# Side-chain swaps in a minibinder against ribonuclease P protein

The target is the ribonuclease P protein component from Synergistota.

Target sequence: MSGTCHLPGRSGRSFPFPKDVRLRSGWEFDFVFRTGRRSCGELVRLFFVTSPDGTTKVGVTVGKKMAKAARRVRGRRCAREALRRLIPWIKDGVWLAVSMRERGLNATARDVYADLAALLWRNGLLSDQWPGENWEVDRG

Starting minibinder sequence: QTNVDDFMFNYRPRFARRFKRFYKRELAKELLPYNASVAVIRRIFFKYMRRKGYADSDGSAYKYYNEDEDEDEDEDED

A model of the two together, with the target as the first chain:
Amino acid sequence: MSGTCHLPGRSGRSFPFPKDVRLRSGWEFDFVFRTGRRSCGELVRLFFVTSPDGTTKVGVTVGKKMAKAARRVRGRRCAREALRRLIPWIKDGVWLAVSMRERGLNATARDVYADLAALLWRNGLLSDQWPGENWEVDRG
Amino acid sequence: QTNVDDFMFNYRPRFARRFKRFYKRELAKELLPYNASVAVIRRIFFKYMRRKGYADSDGSAYKYYNEDEDEDEDEDED
């Protein structure tokens, strides 16, 4: 089988989305936004860099001017749910920031997952062992 | 085709050019070849990040990760 990055039925690396793999501080997000490449999907935008310290970090953001707090919370939750299914397959050594587009705030987590997976694949950020989109199998 | 080109591939071209200029100068100080190892590249990159104010020291995790003004988490539980 696979390159051991993910097993069906779980989010993979034995942890769903732990804080030690998250972009957390404002400077980390700012660094990725200012220096990284970007790729735009229908529902999200993806920003990414080769990790400056060798770690893998992934974060989600919703612009404060884009929506009221409740919608932003829902949007981040949807994006994190999508990311939880993909993190086991994301190549090591990158910092990724997922920025929700306004249209993404109205979408389901499944739709966000599909958009995000396509962006990650298109940019070569998913392991070759990734079996492809499978919302049901990747739920953890 | 060099390690530094691979390292910079996911960075915006303008940022990559600026870093490579700095990288070249630092390598000259150490008498190292342009196609240095990833470890050397990362060490010089952390030095560059410190100059630009992105990192507190060697680009390691910062005590500020849990600030409430973090955009993506909307604050930890503070």

All structures and outcomes described here come from computed predictions of the interface, and no affinity has been measured.

1. The first mutant is F9→A + D58→G. Binder F9, in the first helix, hydrogen-bonds through its backbone to target R37, while the loop residue D58 has no lasting contact with the target. According to the structural model, the pair greatly increases binding, and this mutant becomes the baseline. The binder shifts so that A9 only grazes target R37, G58 remains free, and binder A55 comes to rest against target W27. Glycine may give the loop the flexibility to approach that ring, but neither swap is tested alone, so the gain belongs to both together.

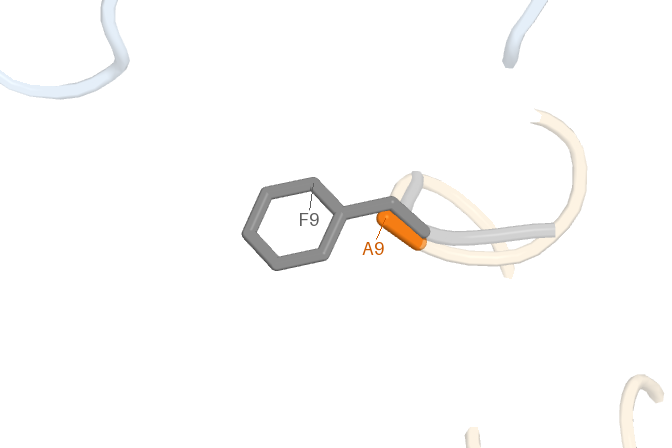
The F9→A site has no target residue near enough to draw; in the close-ups, old side chains are gray, new ones orange and target residues blue. Here and below, any dashes link polar atoms that lie close in one sampled model; the description keeps to bonds found in a majority of the models.

2. R12→L alters the loop after the first helix. The arginine side chain hydrogen-bonds to the backbone of target F33 and G36 and lies against T35, while its main chain pairs with that of T35. It also sits near the like charge of target R38. The mutant's affinity is estimated to be far lower than that of the baseline, and R12 stays. No reliable placement of the binder emerges. Leucine removes the possible repulsion, but its side chain cannot donate hydrogen bonds, which probably matter more where a target helix ends and exposes its carbonyl groups.

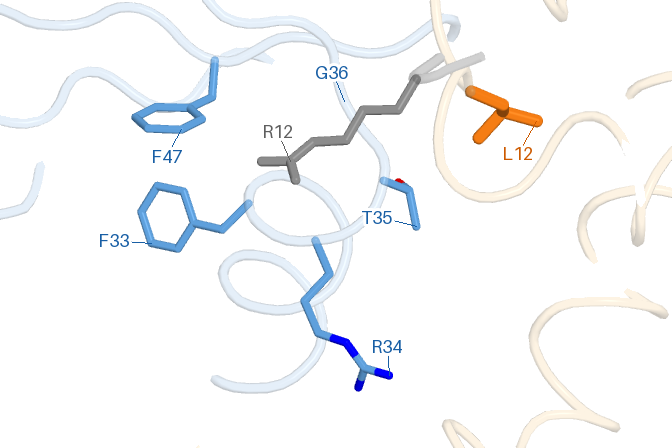
R12→L is laid onto the baseline pose beside target F33, R34, T35 and G36.

3. E67→D shortens an acidic side chain in the binder's fourth helix that makes no regular contact with the target. The swap likely makes the binder neither tighter nor looser, and it is not carried forward. The pose moves, but D67 finds no partner either. Keeping the same charge at a position outside the interface would be expected to change little.

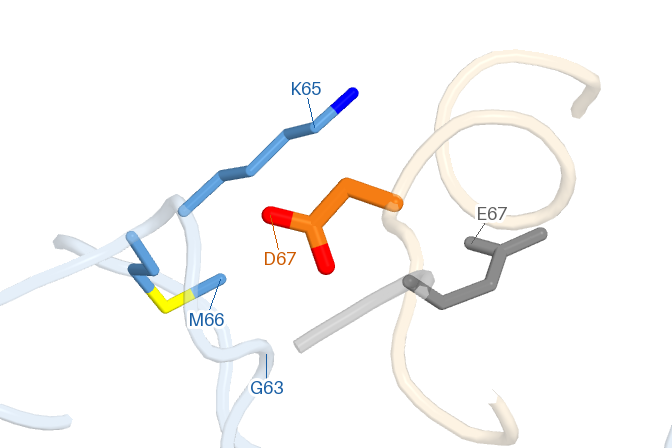
E67→D is shown near target G63, K65 and M66, with the old binder laid onto the new pose.

4. Y54→I replaces a tyrosine in the loop after the third helix, where it leans on target F31. When the swap is modeled, the complex is destabilized, so the baseline keeps Y54. The isoleucine still touches target F31 in a shifted pose, and the contacts alone therefore do not explain the loss. A broad aromatic ring may cover this surface better than a compact, branched side chain.

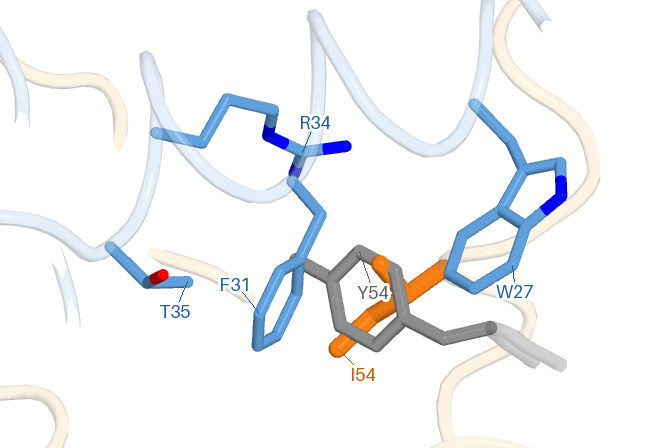
Y54→I is shown with target W27, F31, R34 and T35.

5. D78→Y puts an aromatic ring at the binder's C terminus, where the aspartate has no settled partner on the target. According to the structural model, binding is essentially unaffected, and the baseline stands. Although the binder repositions, Y78 forms no persistent contact. A large side chain presumably offers little when it sits on a tail that does not hold it against the target.

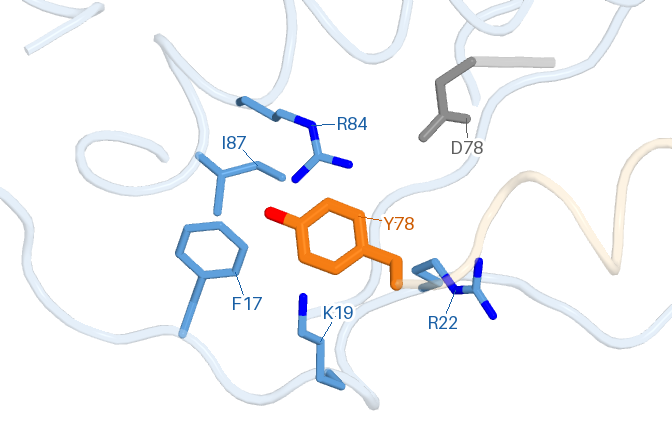
D78→Y is shown near target F17, K19, R22, R84 and I87, with the old binder laid onto the new pose.

6. R42→V + D68→N removes a charge from each of two binder helices. R42, in the third, lies against target D53, whereas D68, in the fourth, has no steady contact. Affinity is estimated to be far below that of the baseline, and both swaps are dropped. The model cannot place this binder with confidence. The loss of R42 is the likelier cause, since a short, nonpolar valine is a poor substitute for a long, positive side chain beside an acidic loop residue, although a contribution from D68→N cannot be excluded.

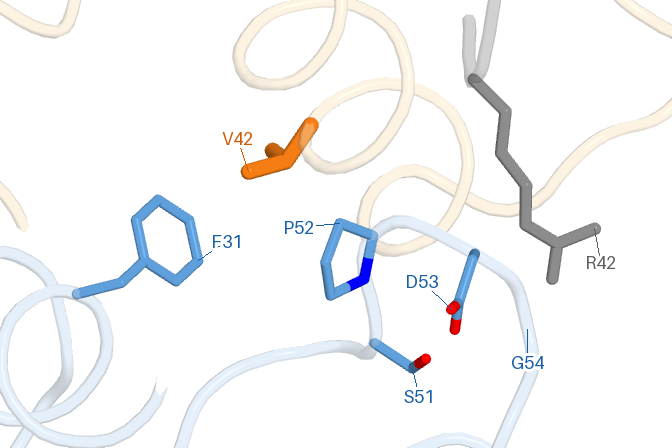
R42→V is laid onto the baseline pose beside target S51, P52, D53 and G54.

7. Y54→V returns to the binder tyrosine that rests on target F31. The swap likely makes a much looser binder, and the tyrosine is retained. The predicted arrangement is too uncertain for new contacts to be read. Tyrosine, isoleucine and valine rank in order of size here, which suggests that the position needs enough reach and surface to cover the target's aromatic patch. The branching near the backbone shared by both replacements may also suit this loop poorly.

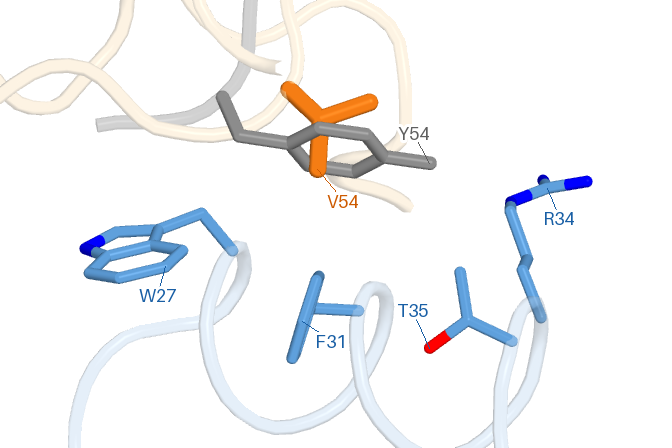
Y54→V is shown with target W27, F31, R34 and T35.

8. E67→S exchanges the unengaged glutamate of the fourth helix for a small, neutral residue. In the model, the stability of the complex is about the same, and the swap is not kept. The pose changes and S67 brushes target K64. So slight a contact appears to add little, and the negative charge at this position seems dispensable.

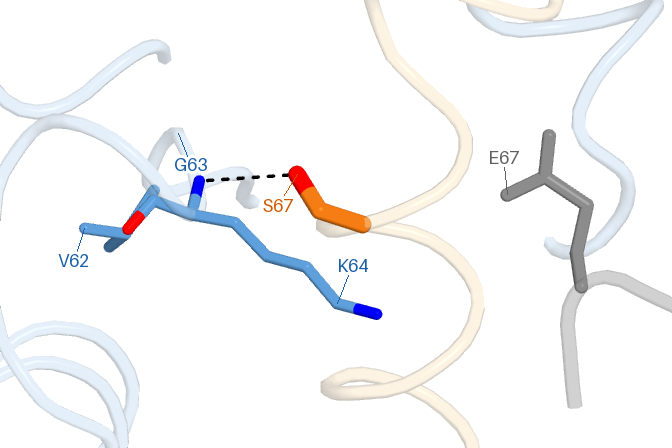
E67→S is shown near target V62, G63 and K64, with the old binder laid onto the new pose.

9. R12→S + V38→I pairs a loop swap with one in the third helix. Binder R12 hydrogen-bonds to the target backbone at F33, T35 and G36, while binder V38 has no regular partner. According to the structural model, the pair decreases binding, and the baseline is unchanged. S12 preserves the main-chain bond to target T35 but loses the arginine's other contacts, and in the shifted pose binder N10 gains packing against target T50. Serine is probably too short to span the same backbone groups. The penalty is milder than with leucine, perhaps because a small polar residue is easier to accommodate, though the effect of V38→I is not separated.

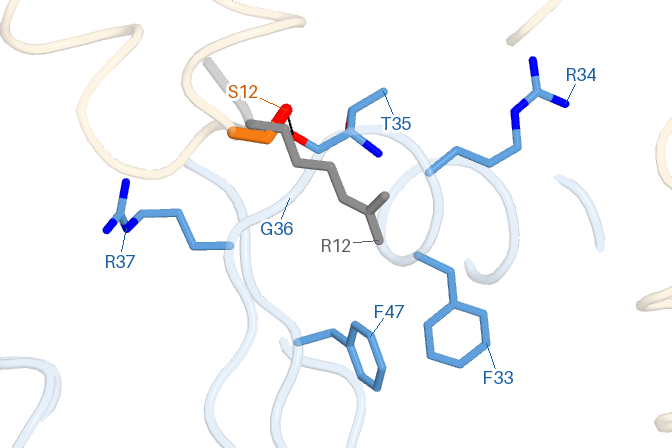
R12→S is shown with target F33, R34, T35, G36 and R37.

10. E67→Q neutralizes the same free glutamate of the binder while preserving its length. The mutant's affinity is estimated to be close to that of the baseline, which keeps E67. The binder moves, and Q67 has no lasting contact. With aspartate, serine and glutamine all behaving alike, neither length nor charge appears important here.

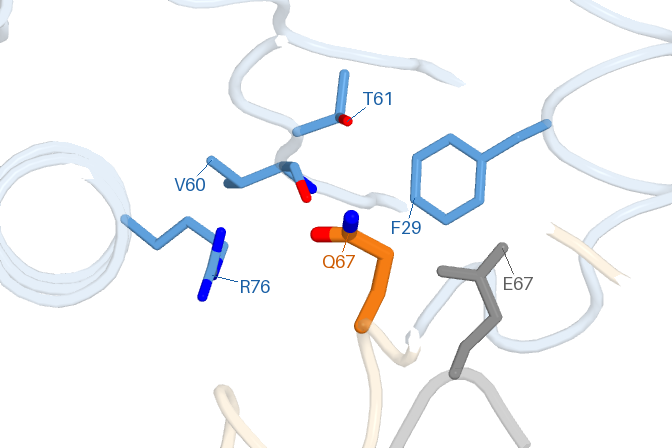
E67→Q is shown near target F29, V60, T61 and R76, with the old binder laid onto the new pose.

11. F46→W + A55→M enlarges two hydrophobic binder residues. F46, in the third helix, sits against target P52 and D53, and A55, in the following loop, touches target W27. Together the swaps likely make a tighter binder, and both enter the baseline. W46 keeps the old contacts, reaches target W27 and hydrogen-bonds to the backbone of P52, while M55 stays on W27. As the pose adjusts, the backbones of binder G59 and A61 bond to target D30, and binder Y65 meets target F33. Fuller burial of W27 and the hydrogen-bond donor of the new indole are plausible reasons for the gain, but the share of each swap is unknown.

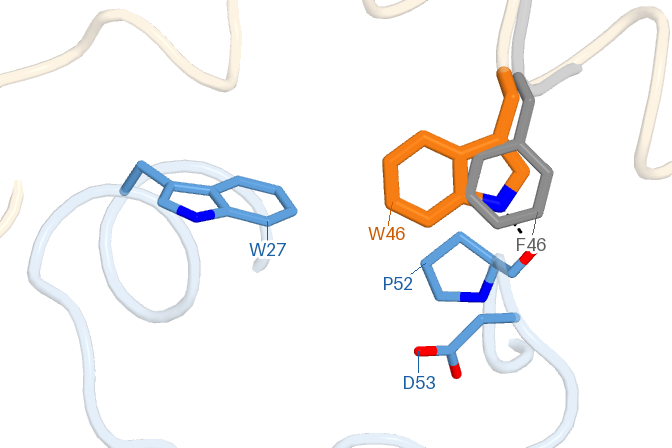
F46→W is shown with target W27, P52 and D53.

12. M49→Y + E71→M changes the third and fourth helices. Binder M49 nestles among target W27, F31 and P52, while E71 has no stable contact. When the pair is modeled, the complex is strongly destabilized, and neither swap is retained. Y49 holds on to target F31 alone, and M71 merely skims target V62 and K64. In the altered pose, binder W46 leaves target D53, and binder Y54 leaves target F31 and T35. The rigid tyrosine probably fits badly where flexible methionine adapts to the surrounding rings, displacing its neighbors as well, although E71→M may contribute.

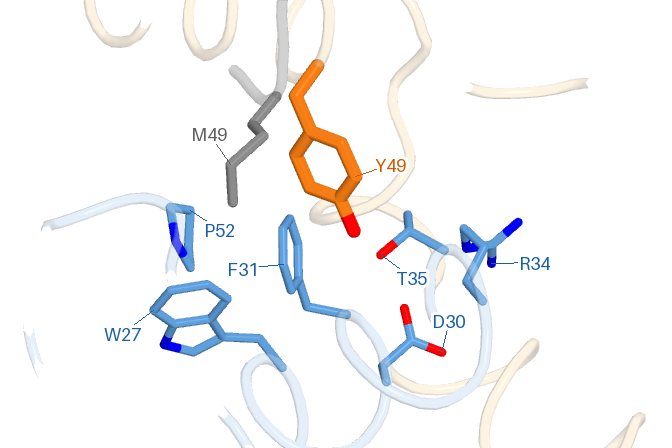
M49→Y is shown with target W27, D30, F31, R34, T35 and P52.

13. R12→P places a cyclic residue in the binder loop, where arginine lies on target T35 and bonds to the backbone of F33, T35 and G36. According to the structural model, binding decreases sharply, and R12 remains. No dependable bound structure is obtained. Proline lacks both the arginine's side-chain donors and a backbone NH, and it restricts the shape of the loop, any of which could disrupt this network.

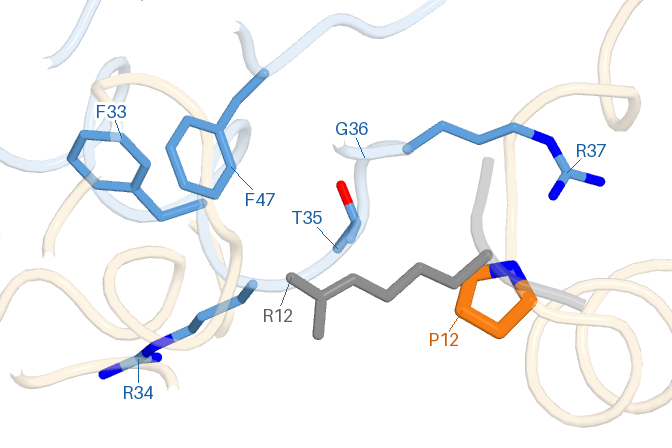
R12→P is laid onto the baseline pose beside target F33, R34, T35, G36 and R37.

14. F45→L trims a third-helix residue that touches target F31 and P52. The mutant's affinity is estimated to be higher than that of the baseline, which it replaces. L45 contacts only P52, but the binder resettles so that its F15 reaches target F31, and its R42 meets target G54 and hydrogen-bonds to the backbone of target S51. Binder W46 loses its hydrogen bond to target P52, which suggests that this bond is not essential. The smaller leucine may let neighboring side chains seat more closely, so that giving up a contact benefits the interface as a whole.

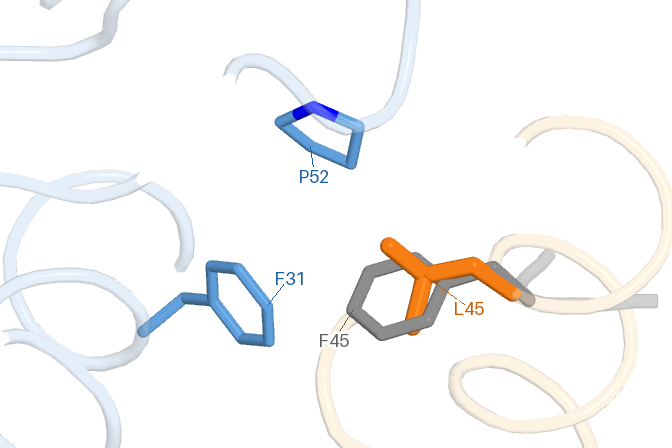
F45→L is shown with target F31 and P52.

15. R12→L is now made in the updated baseline, where the arginine runs along target R34, T35 and G36, bonds to the backbone of R34 and pairs main chains with T35. The swap likely makes a far looser binder, and it is set aside. Once more the model finds no convincing pose. The need for arginine thus seems to survive changes elsewhere, even though its exact hydrogen-bond partners differ.

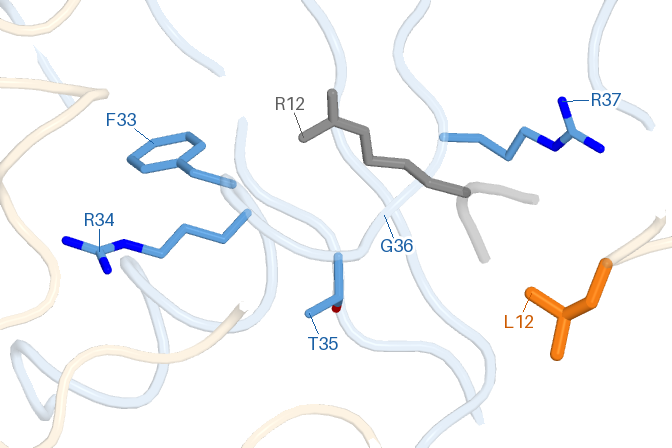
R12→L is laid onto the baseline pose beside target F33, R34, T35, G36 and R37.

16. A9→Y + E69→D alters the first and fourth helices. In this baseline, binder A9 hydrogen-bonds through its backbone to target R37, and binder E69 forms a salt bridge with target R45. The modeled complex is about as stable as before, and neither swap is adopted. After a shift in pose, Y9 makes only glancing contact with R37, and the shorter D69 no longer holds R45. These interactions may be worth little, as is common for exposed salt bridges, although opposing effects of the two swaps could also cancel.

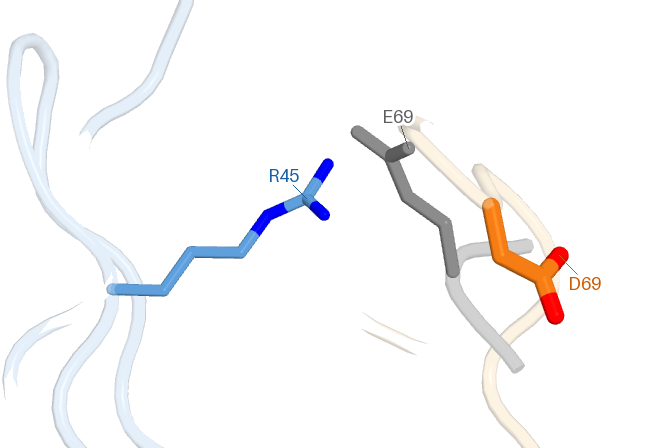
E69→D is shown with target R45.

17. Y11→L + P13→E changes the residues on either side of binder R12. The loop residue Y11 fits against target F31, T35, V49 and T50, with hydrogen bonds from its side chain to the backbone of T50 and from its main chain to R37. P13 begins the second helix and rests on target R37. According to the structural model, the pair greatly decreases binding, and the baseline is kept. The binder's position becomes too doubtful to assign contacts. Leucine lacks the tyrosine's ring and hydroxyl, and glutamate gives up the proline's rigidity, so either swap could be responsible. Any attraction between the new acid and target R37 appears insufficient to compensate.

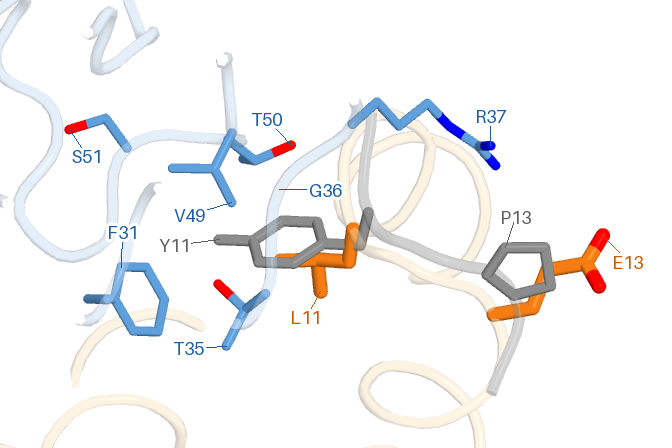
Y11→L + P13→E is shown with target F31, T35, R37, V49 and T50.

The best design overall is mutant 14, which carries F9→A + F45→L + F46→W + A55→M + D58→G. It is predicted to bind far better than the starting design, and its interface is modeled with confidence.

Final sequence: QTNVDDFMANYRPRFARRFKRFYKRELAKELLPYNASVAVIRRILWKYMRRKGYMDSGGSAYKYYNEDEDEDEDEDED

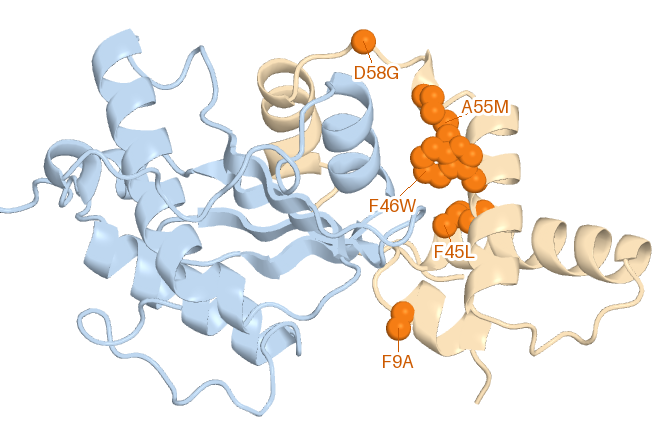
The whole final complex is shown with the target in pale blue, the binder in pale orange and the side chains that differ from the start as orange spheres.

The predictions favor a binder that combines hydrogen bonds to the target's backbone with well-fitted hydrophobic packing. Binder N10, Y11 and R12 form the core of the polar network along target R34 to R37 and T50. Position 12 favors arginine, with its long reach and hydrogen-bond donors, over serine and especially over leucine or proline. Y11 and P13 are best kept, although they are tested only together.

Against target W27, F31, P52 and D53, the models prefer side chains sized to each site: leucine over phenylalanine at binder position 45, and tyrosine over smaller, branched residues at 54. The paired swaps also support a long, basic residue at 42, tryptophan at 46 and flexible methionines at 49 and 55, as well as alanine at 9 together with glycine at 58. Changes at binder positions 67, 69 and 78 make little predicted difference. The changes to avoid are those that strip away the polar reach of R12 or R42, remove the rings of Y11 or Y54, or put a bulky, rigid ring in place of M49.